# An antibody Fv against an RcnB family protein

The starting design is an antibody Fv set against loops and neighbouring strands of an RcnB family protein from Novosphingobium. All structures and binding outcomes here are computed predictions, not assay measurements.

Target: MWDRGWRSDRRYDWYGWRSGHRDTFHLGFYYPPYRGYNYSRIGIGFFLGSAFYGSDYWIADPWAYRLPPAYGPYRWVRYYNDALLVDVDDGQVVDVLYGVFW

Starting design: VH: EVQLVESGGGLVQPGGSLRLSCAASGYTSRHFSMNWVRQAPGKGLEWMGWIGNRGGITIYADSVKGRFTFSLDTSKSTAYLQMNSLRAEDTAVYYCARLSYGNYFAYWGQGTLVTVSS VL: DIQMTQSPSSLSASVGDRVTITCKASQNVYTRLAWYQQKPGKAPKALIYSASNLASGVPYRFSGSGSGTDFTLTISSLQPEDFATYYCQQLGYDSWTFGQGTKVEIK

The predicted pose of the binder on its target:
Amino acid sequence: MWDRGWRSDRRYDWYGWRSGHRDTFHLGFYYPPYRGYNYSRIGIGFFLGSAFYGSDYWIADPWAYRLPPAYGPYRWVRYYNDALLVDVDDGQVVDVLYGVFW
Amino acid sequence: EVQLVESGGGLVQPGGSLRLSCAASGYTSRHFSMNWVRQAPGKGLEWMGWIGNRGGITIYADSVKGRFTFSLDTSKSTAYLQMNSLRAEDTAVYYCARLSYGNYFAYWGQGTLVTVSS
Amino acid sequence: DIQMTQSPSSLSASVGDRVTITCKASQNVYTRLAWYQQKPGKAPKALIYSASNLASGVPYRFSGSGSGTDFTLTISSLQPEDFATYYCQQLGYDSWTFGQGTKVEIK
């Protein structure tokens, strides 16, 4: 089970880390998995289509952004400028950080 | 075919407690999550929140935080709603509903009536 | 919380009429909007998801459009079984708010 309490852990201060490390969070253009797809906000509890959490969208090193490691069925994925934590067994989004990247 | 059946509704005095059940069939237990929605007599639908991720994630609407608790028994494909400190304004039909791929409530139970009155 | 306001609150129409119901969100909900039909004593039934996609088994006379804050449900030719109350729901944020409902009655 994923615990959103990591936000209280000082090791995972992504917001403070970003302010001193802007270039690290610059990921560039996001290529959605379908032509003509437009951004729509994805909230906790939503099911994300499997094309959006294919390995090309995985955040390989969450620590680089001071995000906690994903374990078990969970993977951090990029979605436009957001970071989503997805349960890859069913595609359910269990955590979200909006506007992390640029 | 997915089916949802609520049970446990009834008459209860103010300040009392009641536990509702939502039994699901036609599912695998790996994908089990459930939303609760209520509708006071003659009124509209009110989303109360949801539980999922094997019971590890709950989101409650502000109107029910602190008095109501969601739980799951994934082995029985059943969601529970524990209601405490009931008030007259909690009188409603209580539905369970499942969010589907496509992110809408595709499946609803028939509802169970809870009446809170002296 | 996002407020969802439906218009009109009720309407009367005849079989065969084109019926339009609108739903306005207090802030941008993208296309995270669903429409439901509810008949007295029954659970709601999904009609439209993601603003414009027809749910499984729903007749083609139902359609949805819009994005952002303004959304429309249209019934192209009202049938006797379409007299019901209709609800929109936004699913764009943490709270998944319903509109207050629109009752469609026979004229």

Numbering is sequential along each chain. Binder residues are marked HC (heavy chain) or LC (light chain), and unmarked residues belong to the target.

The light chain lies along Tyr39, Ser40 and Arg41, while both third CDR loops gather around Phe46, with CDR-H3 also covering Phe47. CDR-H2 spans Ile44, Gly45, Gln92 and Val94 and reaches the acidic Asp87 and Asp89. Each trial is compared with the parent, the best design so far.

## Trial 1

HC His31 rests on Asp90, and HC Gly56 grazes Met1 and Trp2. With HC p.His31Lys/p.Gly56Tyr, affinity will probably stay put, so the parent stands. The tyrosine meets Met1 and the lysine pairs with Asp87, but HC Arg54 loses both its salt bridges, perhaps cancelling the gain.

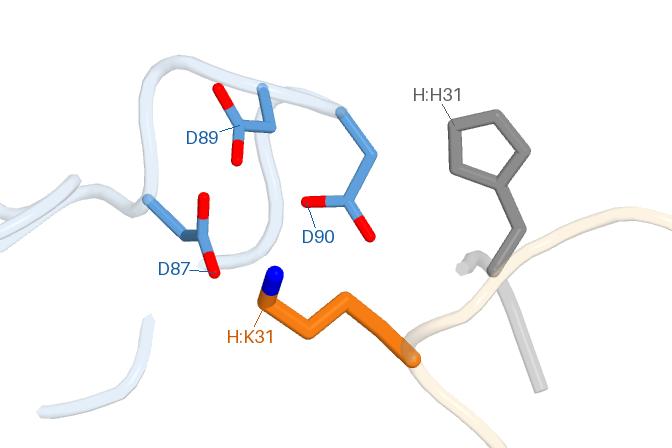
HC p.His31Lys beside Asp87, Asp89 and Asp90, with the old side chain gray, the new one orange and target residues blue. In every panel, a dashed line is a polar contact in that particular model; the discussion ignores those that don't recur across predictions.

## Trial 2

HC Asn103 touches Phe46 and hydrogen-bonds to the Phe47 backbone, while LC Gly92 bonds through its own backbone to Arg41. HC p.Asn103Ile/LC p.Gly92Glu greatly weakens predicted binding and is dropped. No reliable pose emerges. Isoleucine cannot make asparagine's side-chain hydrogen bond, and glutamate may crowd the glycine's site.

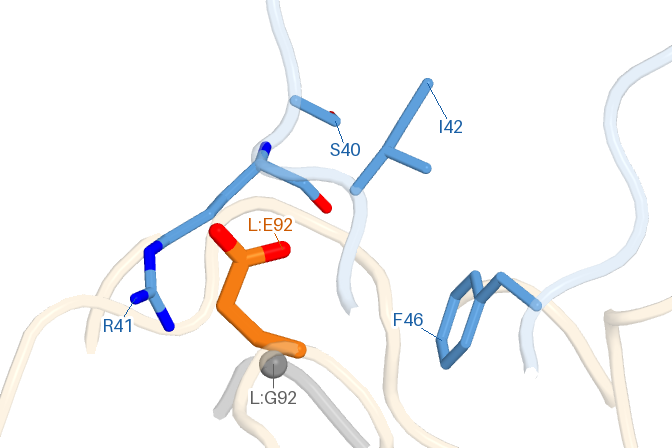
LC p.Gly92Glu overlaid on the parent's pose, near Arg41 and Phe46.

## Trial 3

HC Leu99 lies against Phe47, whose backbone HC Asn103 binds. When HC p.Leu99Ile/p.Asn103Arg is introduced, predicted binding declines steeply, and the parent stays. Again the placement is uncertain. The shared loss of HC Asn103 suggests that a compact polar side chain belongs there.

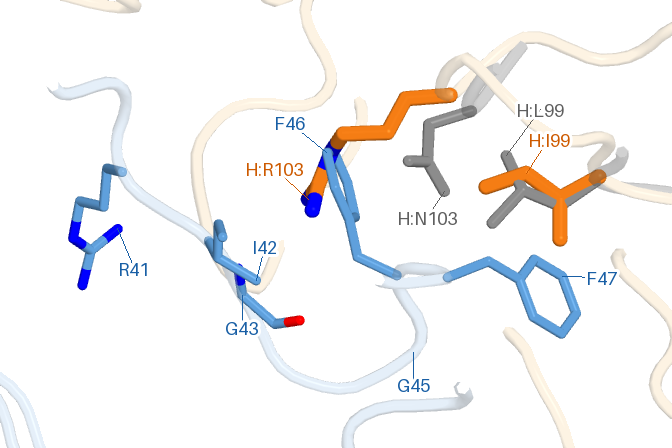
HC p.Leu99Ile/p.Asn103Arg overlaid on the parent's pose, near Gly45, Phe46 and Phe47.

## Trial 4

HC Ser100 skims Phe47, and LC Tyr30 covers Tyr39, Ser40 and Arg41. With HC p.Ser100Asn/LC p.Tyr30Leu, affinity will probably fall sharply, so neither is kept. The asparagine remains marginal, while leucine holds only Ser40. Losing the broad aromatic surface is the likelier cause.

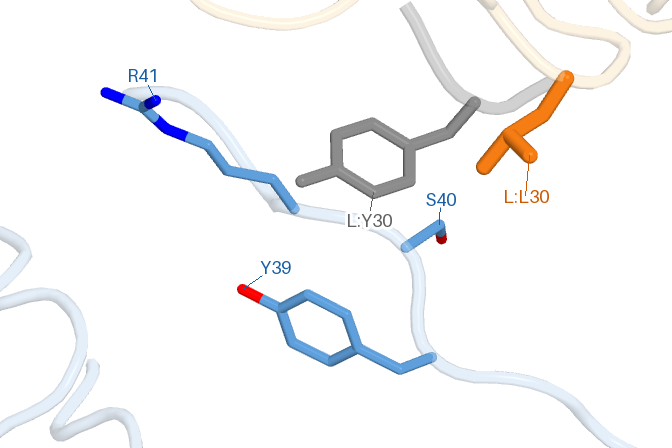
LC p.Tyr30Leu beside Tyr39, Ser40 and Arg41.

## Trial 5

HC Ser33 brushes Phe47 and Gln92, while LC Tyr30 spans Tyr39 to Arg41. HC p.Ser33Asp/LC p.Tyr30Phe weakens modelled binding and is set aside. Aspartate bonds to Gln92, but HC Arg54 releases Asp89. Phenylalanine, like leucine, retains only Ser40, hinting that the tyrosine's hydroxyl matters as well as its ring.

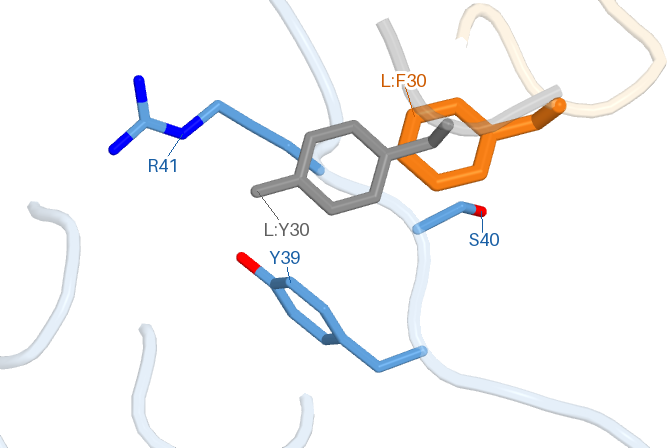
LC p.Tyr30Phe beside Tyr39, Ser40 and Arg41.

## Trial 6

HC Ile57 sits on Val94 and HC Tyr101 on Phe47. When HC p.Ile57Ser/p.Tyr101Trp enters the parent, predicted binding declines, and the pair is discarded. Serine hardly reaches Val94, and tryptophan finds no partner beyond Phe47. Nonpolar contact seems to be lost without compensation.

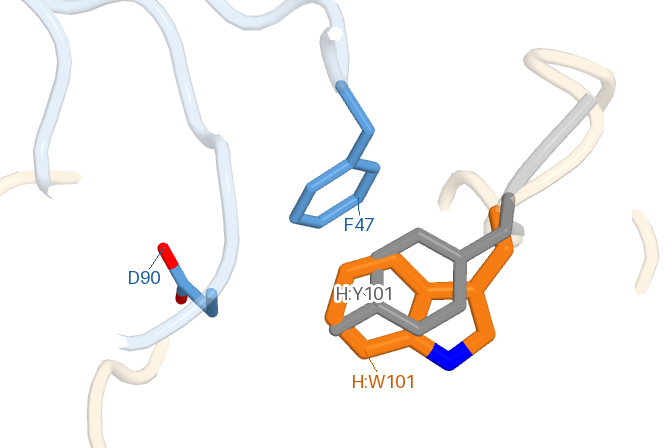
HC p.Tyr101Trp with Phe47 and Asp90.

## Trial 7

HC Leu99 contacts Phe47, and LC Arg32 contacts Phe46 and bonds to the backbones of Ser40 and Arg41. With HC p.Leu99Val/LC p.Arg32Lys, affinity will probably decrease, leaving the parent in place. Valine keeps Phe47. Lysine bonds to Ser40 but loses both backbone bonds, so charge alone apparently cannot replace them.

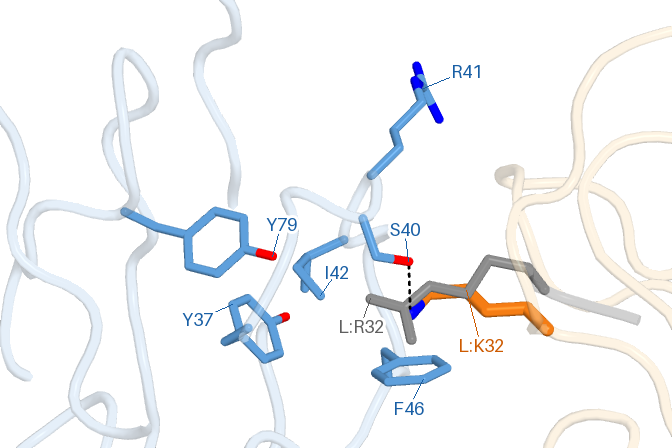
LC p.Arg32Lys near Ser40, Arg41 and Phe46.

## Trial 8

HC Ser100 lies at the edge of Phe47, and the LC Gly92 backbone bonds to Arg41. HC p.Ser100Asn/LC p.Gly92Ala strengthens predicted binding, and both pass into the new parent. The new side chains make only glancing contact, but HC Ile59 gains Ile44 and LC Arg32 adds a bond to Ser40. The mutations may settle their loops, though the contacts offer no direct explanation.

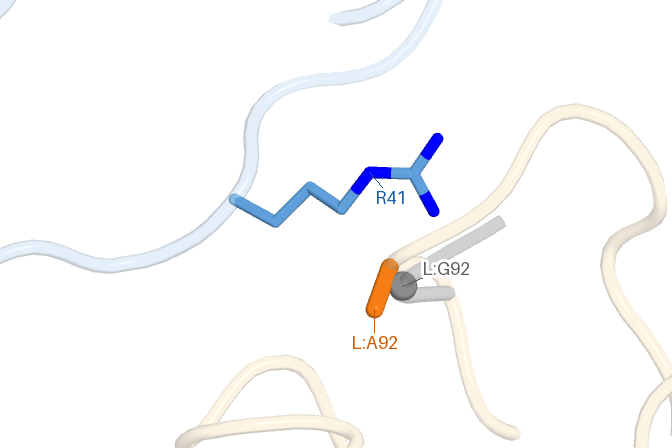
LC p.Gly92Ala beside Arg41.

## Trial 9

HC Ser33 and HC Gly55 lightly touch Gln92 and Met1, respectively. When HC p.Ser33Ile/p.Gly55Asn is introduced, computed binding declines, so the parent stays. Neither replacement makes firm contact. The pose shifts and HC Asn53 loses hydrogen bonds to Trp2 and Tyr74, which may account for the cost.

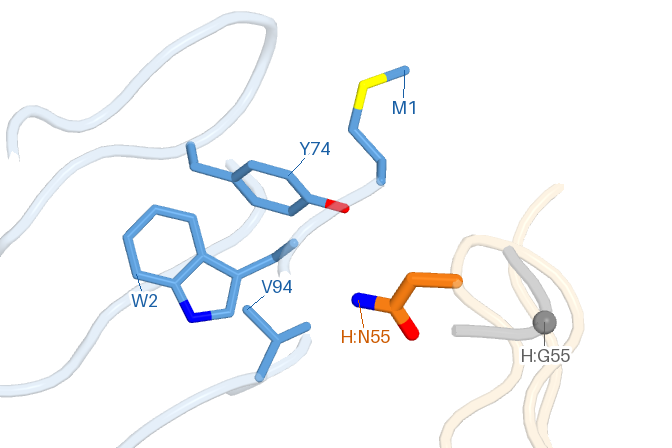
HC p.Gly55Asn near Met1, Trp2, Tyr74 and Val94.

## Trial 10

HC Tyr101 rests on Phe47, while LC Arg32 bonds to Ser40 and Arg41. With HC p.Tyr101Asn/LC p.Arg32Tyr, affinity will probably drop substantially, and neither is retained. Asparagine scarcely meets Phe47, and HC His31 loses Asp87. The new tyrosine still bonds to Ser40 and the Arg41 backbone, so those bonds alone seem insufficient.

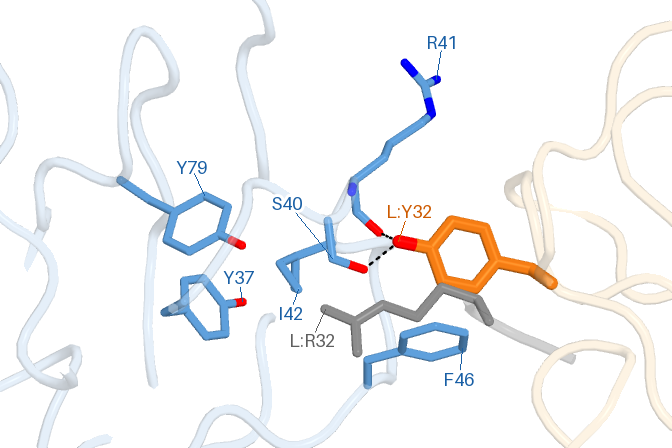
LC p.Arg32Tyr near Ser40, Arg41 and Phe46.

## Trial 11

HC Gly52 has no stable contact, whereas LC Arg32 engages Ser40, Arg41 and Phe46. HC p.Gly52Phe/LC p.Arg32Asn strengthens predicted binding and becomes the parent.

Phenylalanine lies across Ile44, Gly45, Gln92 and Val94, and asparagine bonds to Ser40 and the Arg41 backbone. The pose shifts: HC Arg30 pairs with Asp87, HC His31 bonds to Gln92, and HC Asn53 leaves Trp2. Covering a largely nonpolar patch while keeping polar anchors plausibly helps, but the two mutations' shares are unknown.

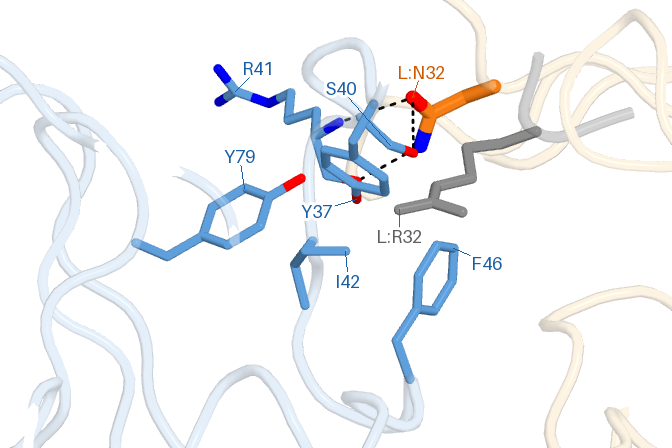
LC p.Arg32Asn near Ser40, Arg41 and Phe46.

## Trial 12

Neither HC Asn53 nor HC Ala106 now contacts the target consistently. When HC p.Asn53Asp/p.Ala106Gly is introduced, predicted binding holds steady, and the parent stands. Both replacements also remain clear of the target, which probably explains the tolerance.

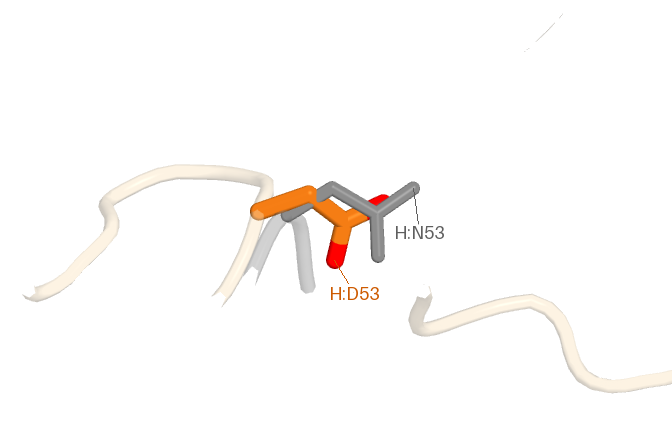
HC p.Asn53Asp, with no target residue close enough to draw.

## Trial 13

HC Leu99 now rests on Phe46, and HC Tyr101 on Phe47. With HC p.Leu99Trp/p.Tyr101Asn, affinity will probably stay about level, so the parent remains. Tryptophan covers Gly45 through Phe47 and bonds to the Gly45 backbone, while asparagine keeps Phe47. However, HC Trp50 loses Ile44 and Gly45, and HC Phe52 loses Val94, suggesting that contact is merely redistributed.

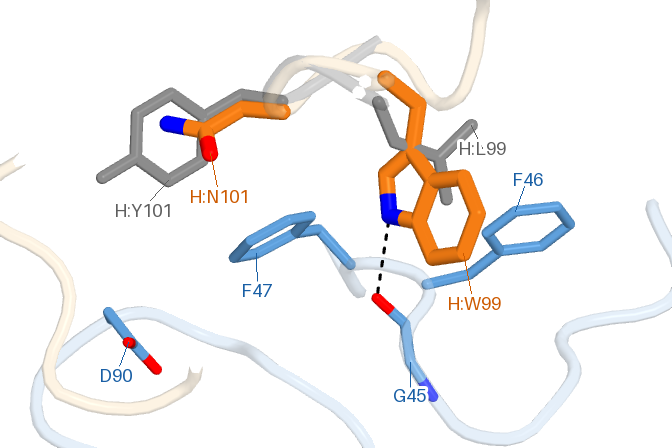
HC p.Leu99Trp/p.Tyr101Asn with Gly45, Phe46 and Phe47.

## Trial 14

LC Thr31 grazes Tyr39 and Ser40, and LC Asn32 bonds to Ser40 and Arg41. LC p.Thr31His/p.Asn32Thr weakens predicted binding and is dropped. Histidine reaches Asn38 and the new threonine touches Phe46, but both hydrogen bonds disappear, perhaps because threonine is too short.

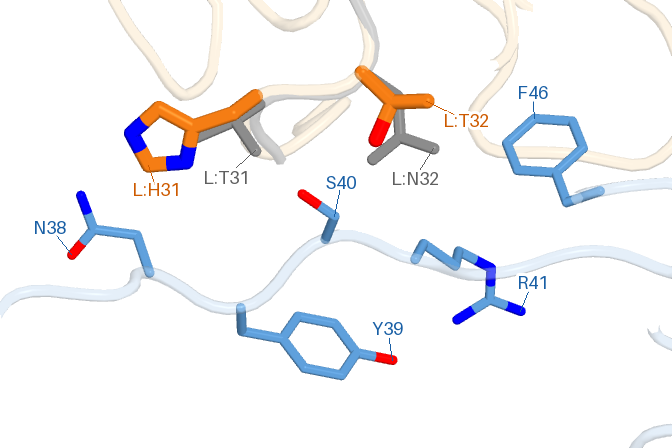
LC p.Thr31His/p.Asn32Thr near Asn38, Ser40, Arg41 and Phe46.

## Trial 15

HC Ser29 skims Asp90, and HC Ile57 leans on Ile44. When HC p.Ser29Lys/p.Ile57Lys is introduced, modelled binding holds steady, and the parent is kept. The first lysine finds no lasting partner, and the second only brushes Arg4. Other residues cover Ile44, which may make HC Ile57 dispensable in this pose.

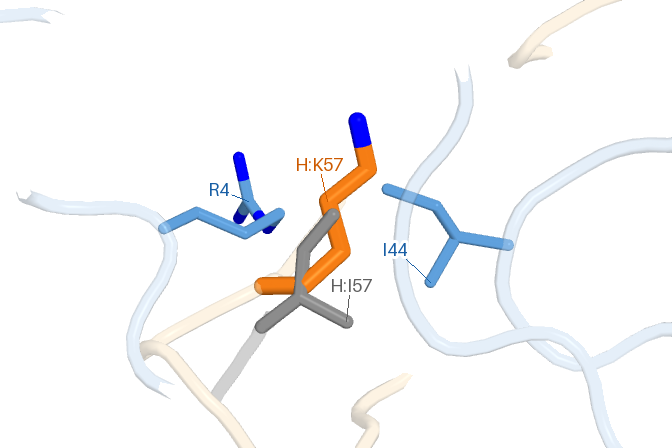
HC p.Ile57Lys with Arg4 and Ile44.

## Trial 16

HC Gly55 is in faint contact with Trp2, Arg4 and Val94, while HC Tyr101 meets Phe47. With HC p.Gly55Leu/p.Tyr101Val, affinity will probably change little, so the parent stays. Leucine gains Val94 and valine retains Phe47, but HC Arg30 loses both salt bridges. The changes may offset each other.

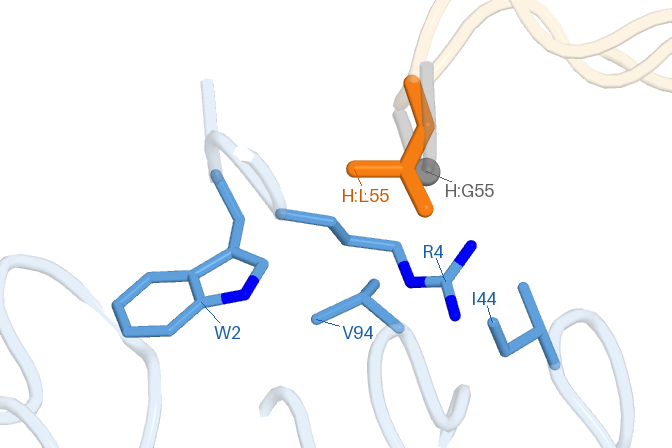
HC p.Gly55Leu near Trp2, Arg4, Ile44 and Val94.

## Trial 17

HC Arg30 pairs with Asp87 and Asp89, and LC Asn32 bonds to Ser40 and Arg41. HC p.Arg30Tyr/LC p.Asn32Asp greatly weakens predicted binding and is not kept. Tyrosine only rests on Asp89. Aspartate forms a salt bridge with Arg41 but gives up both hydrogen bonds, and LC Tyr30 and LC Tyr93 each lose a contact. One new ion pair apparently cannot repay these losses.

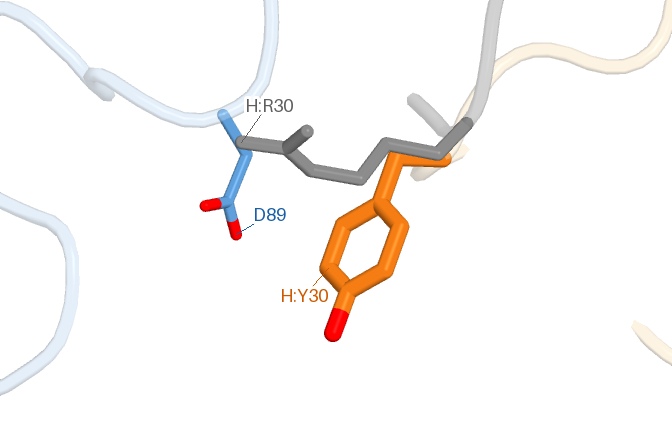
HC p.Arg30Tyr beside Asp89, with the parent overlaid on the new pose.

## What the target favors

The best design comes from trial 11. It carries HC p.Gly52Phe/p.Ser100Asn and LC p.Arg32Asn/p.Gly92Ala, has a confidently modelled interface, and is predicted to bind better than the start.

Final design: VH: EVQLVESGGGLVQPGGSLRLSCAASGYTSRHFSMNWVRQAPGKGLEWMGWIFNRGGITIYADSVKGRFTFSLDTSKSTAYLQMNSLRAEDTAVYYCARLNYGNYFAYWGQGTLVTVSS VL: DIQMTQSPSSLSASVGDRVTITCKASQNVYTNLAWYQQKPGKAPKALIYSASNLASGVPYRFSGSGSGTDFTLTISSLQPEDFATYYCQQLAYDSWTFGQGTKVEIK

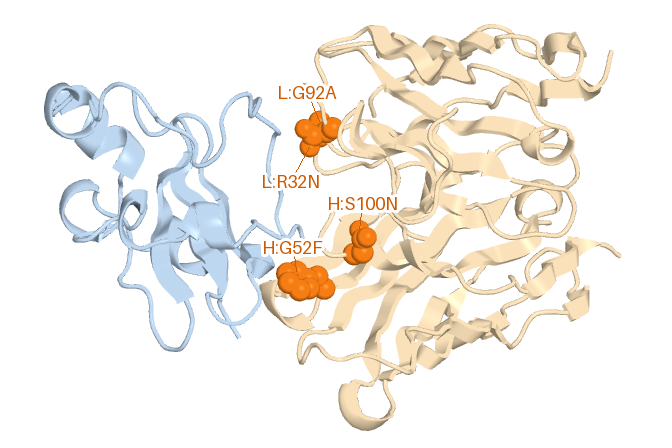
The final complex, with the target pale blue, the binder pale orange and side chains that differ from the start as orange spheres.

Because mutations came in pairs, preferences at single positions remain inferences. Along Tyr39 to Arg41, the predictions favor LC Tyr30, a neutral amide at LC 32 and a small residue at LC 92, whose backbone bonds to Arg41 in the final design. Around Phe46 and Phe47, they favor HC Asn103 as a backbone anchor amid nonpolar contacts, with more latitude at HC 99 and HC 101. The patch from Ile44 and Gly45 to Gln92 and Val94 suits aromatic HC Trp50 and HC Phe52, while Asp87 and Asp89 suit a nearby positive charge such as HC Arg30.

The predictions discourage replacing HC Asn103 or LC Tyr30, giving up the hydrogen bonds at LC 32, and adding bulk or charge that displaces existing contacts.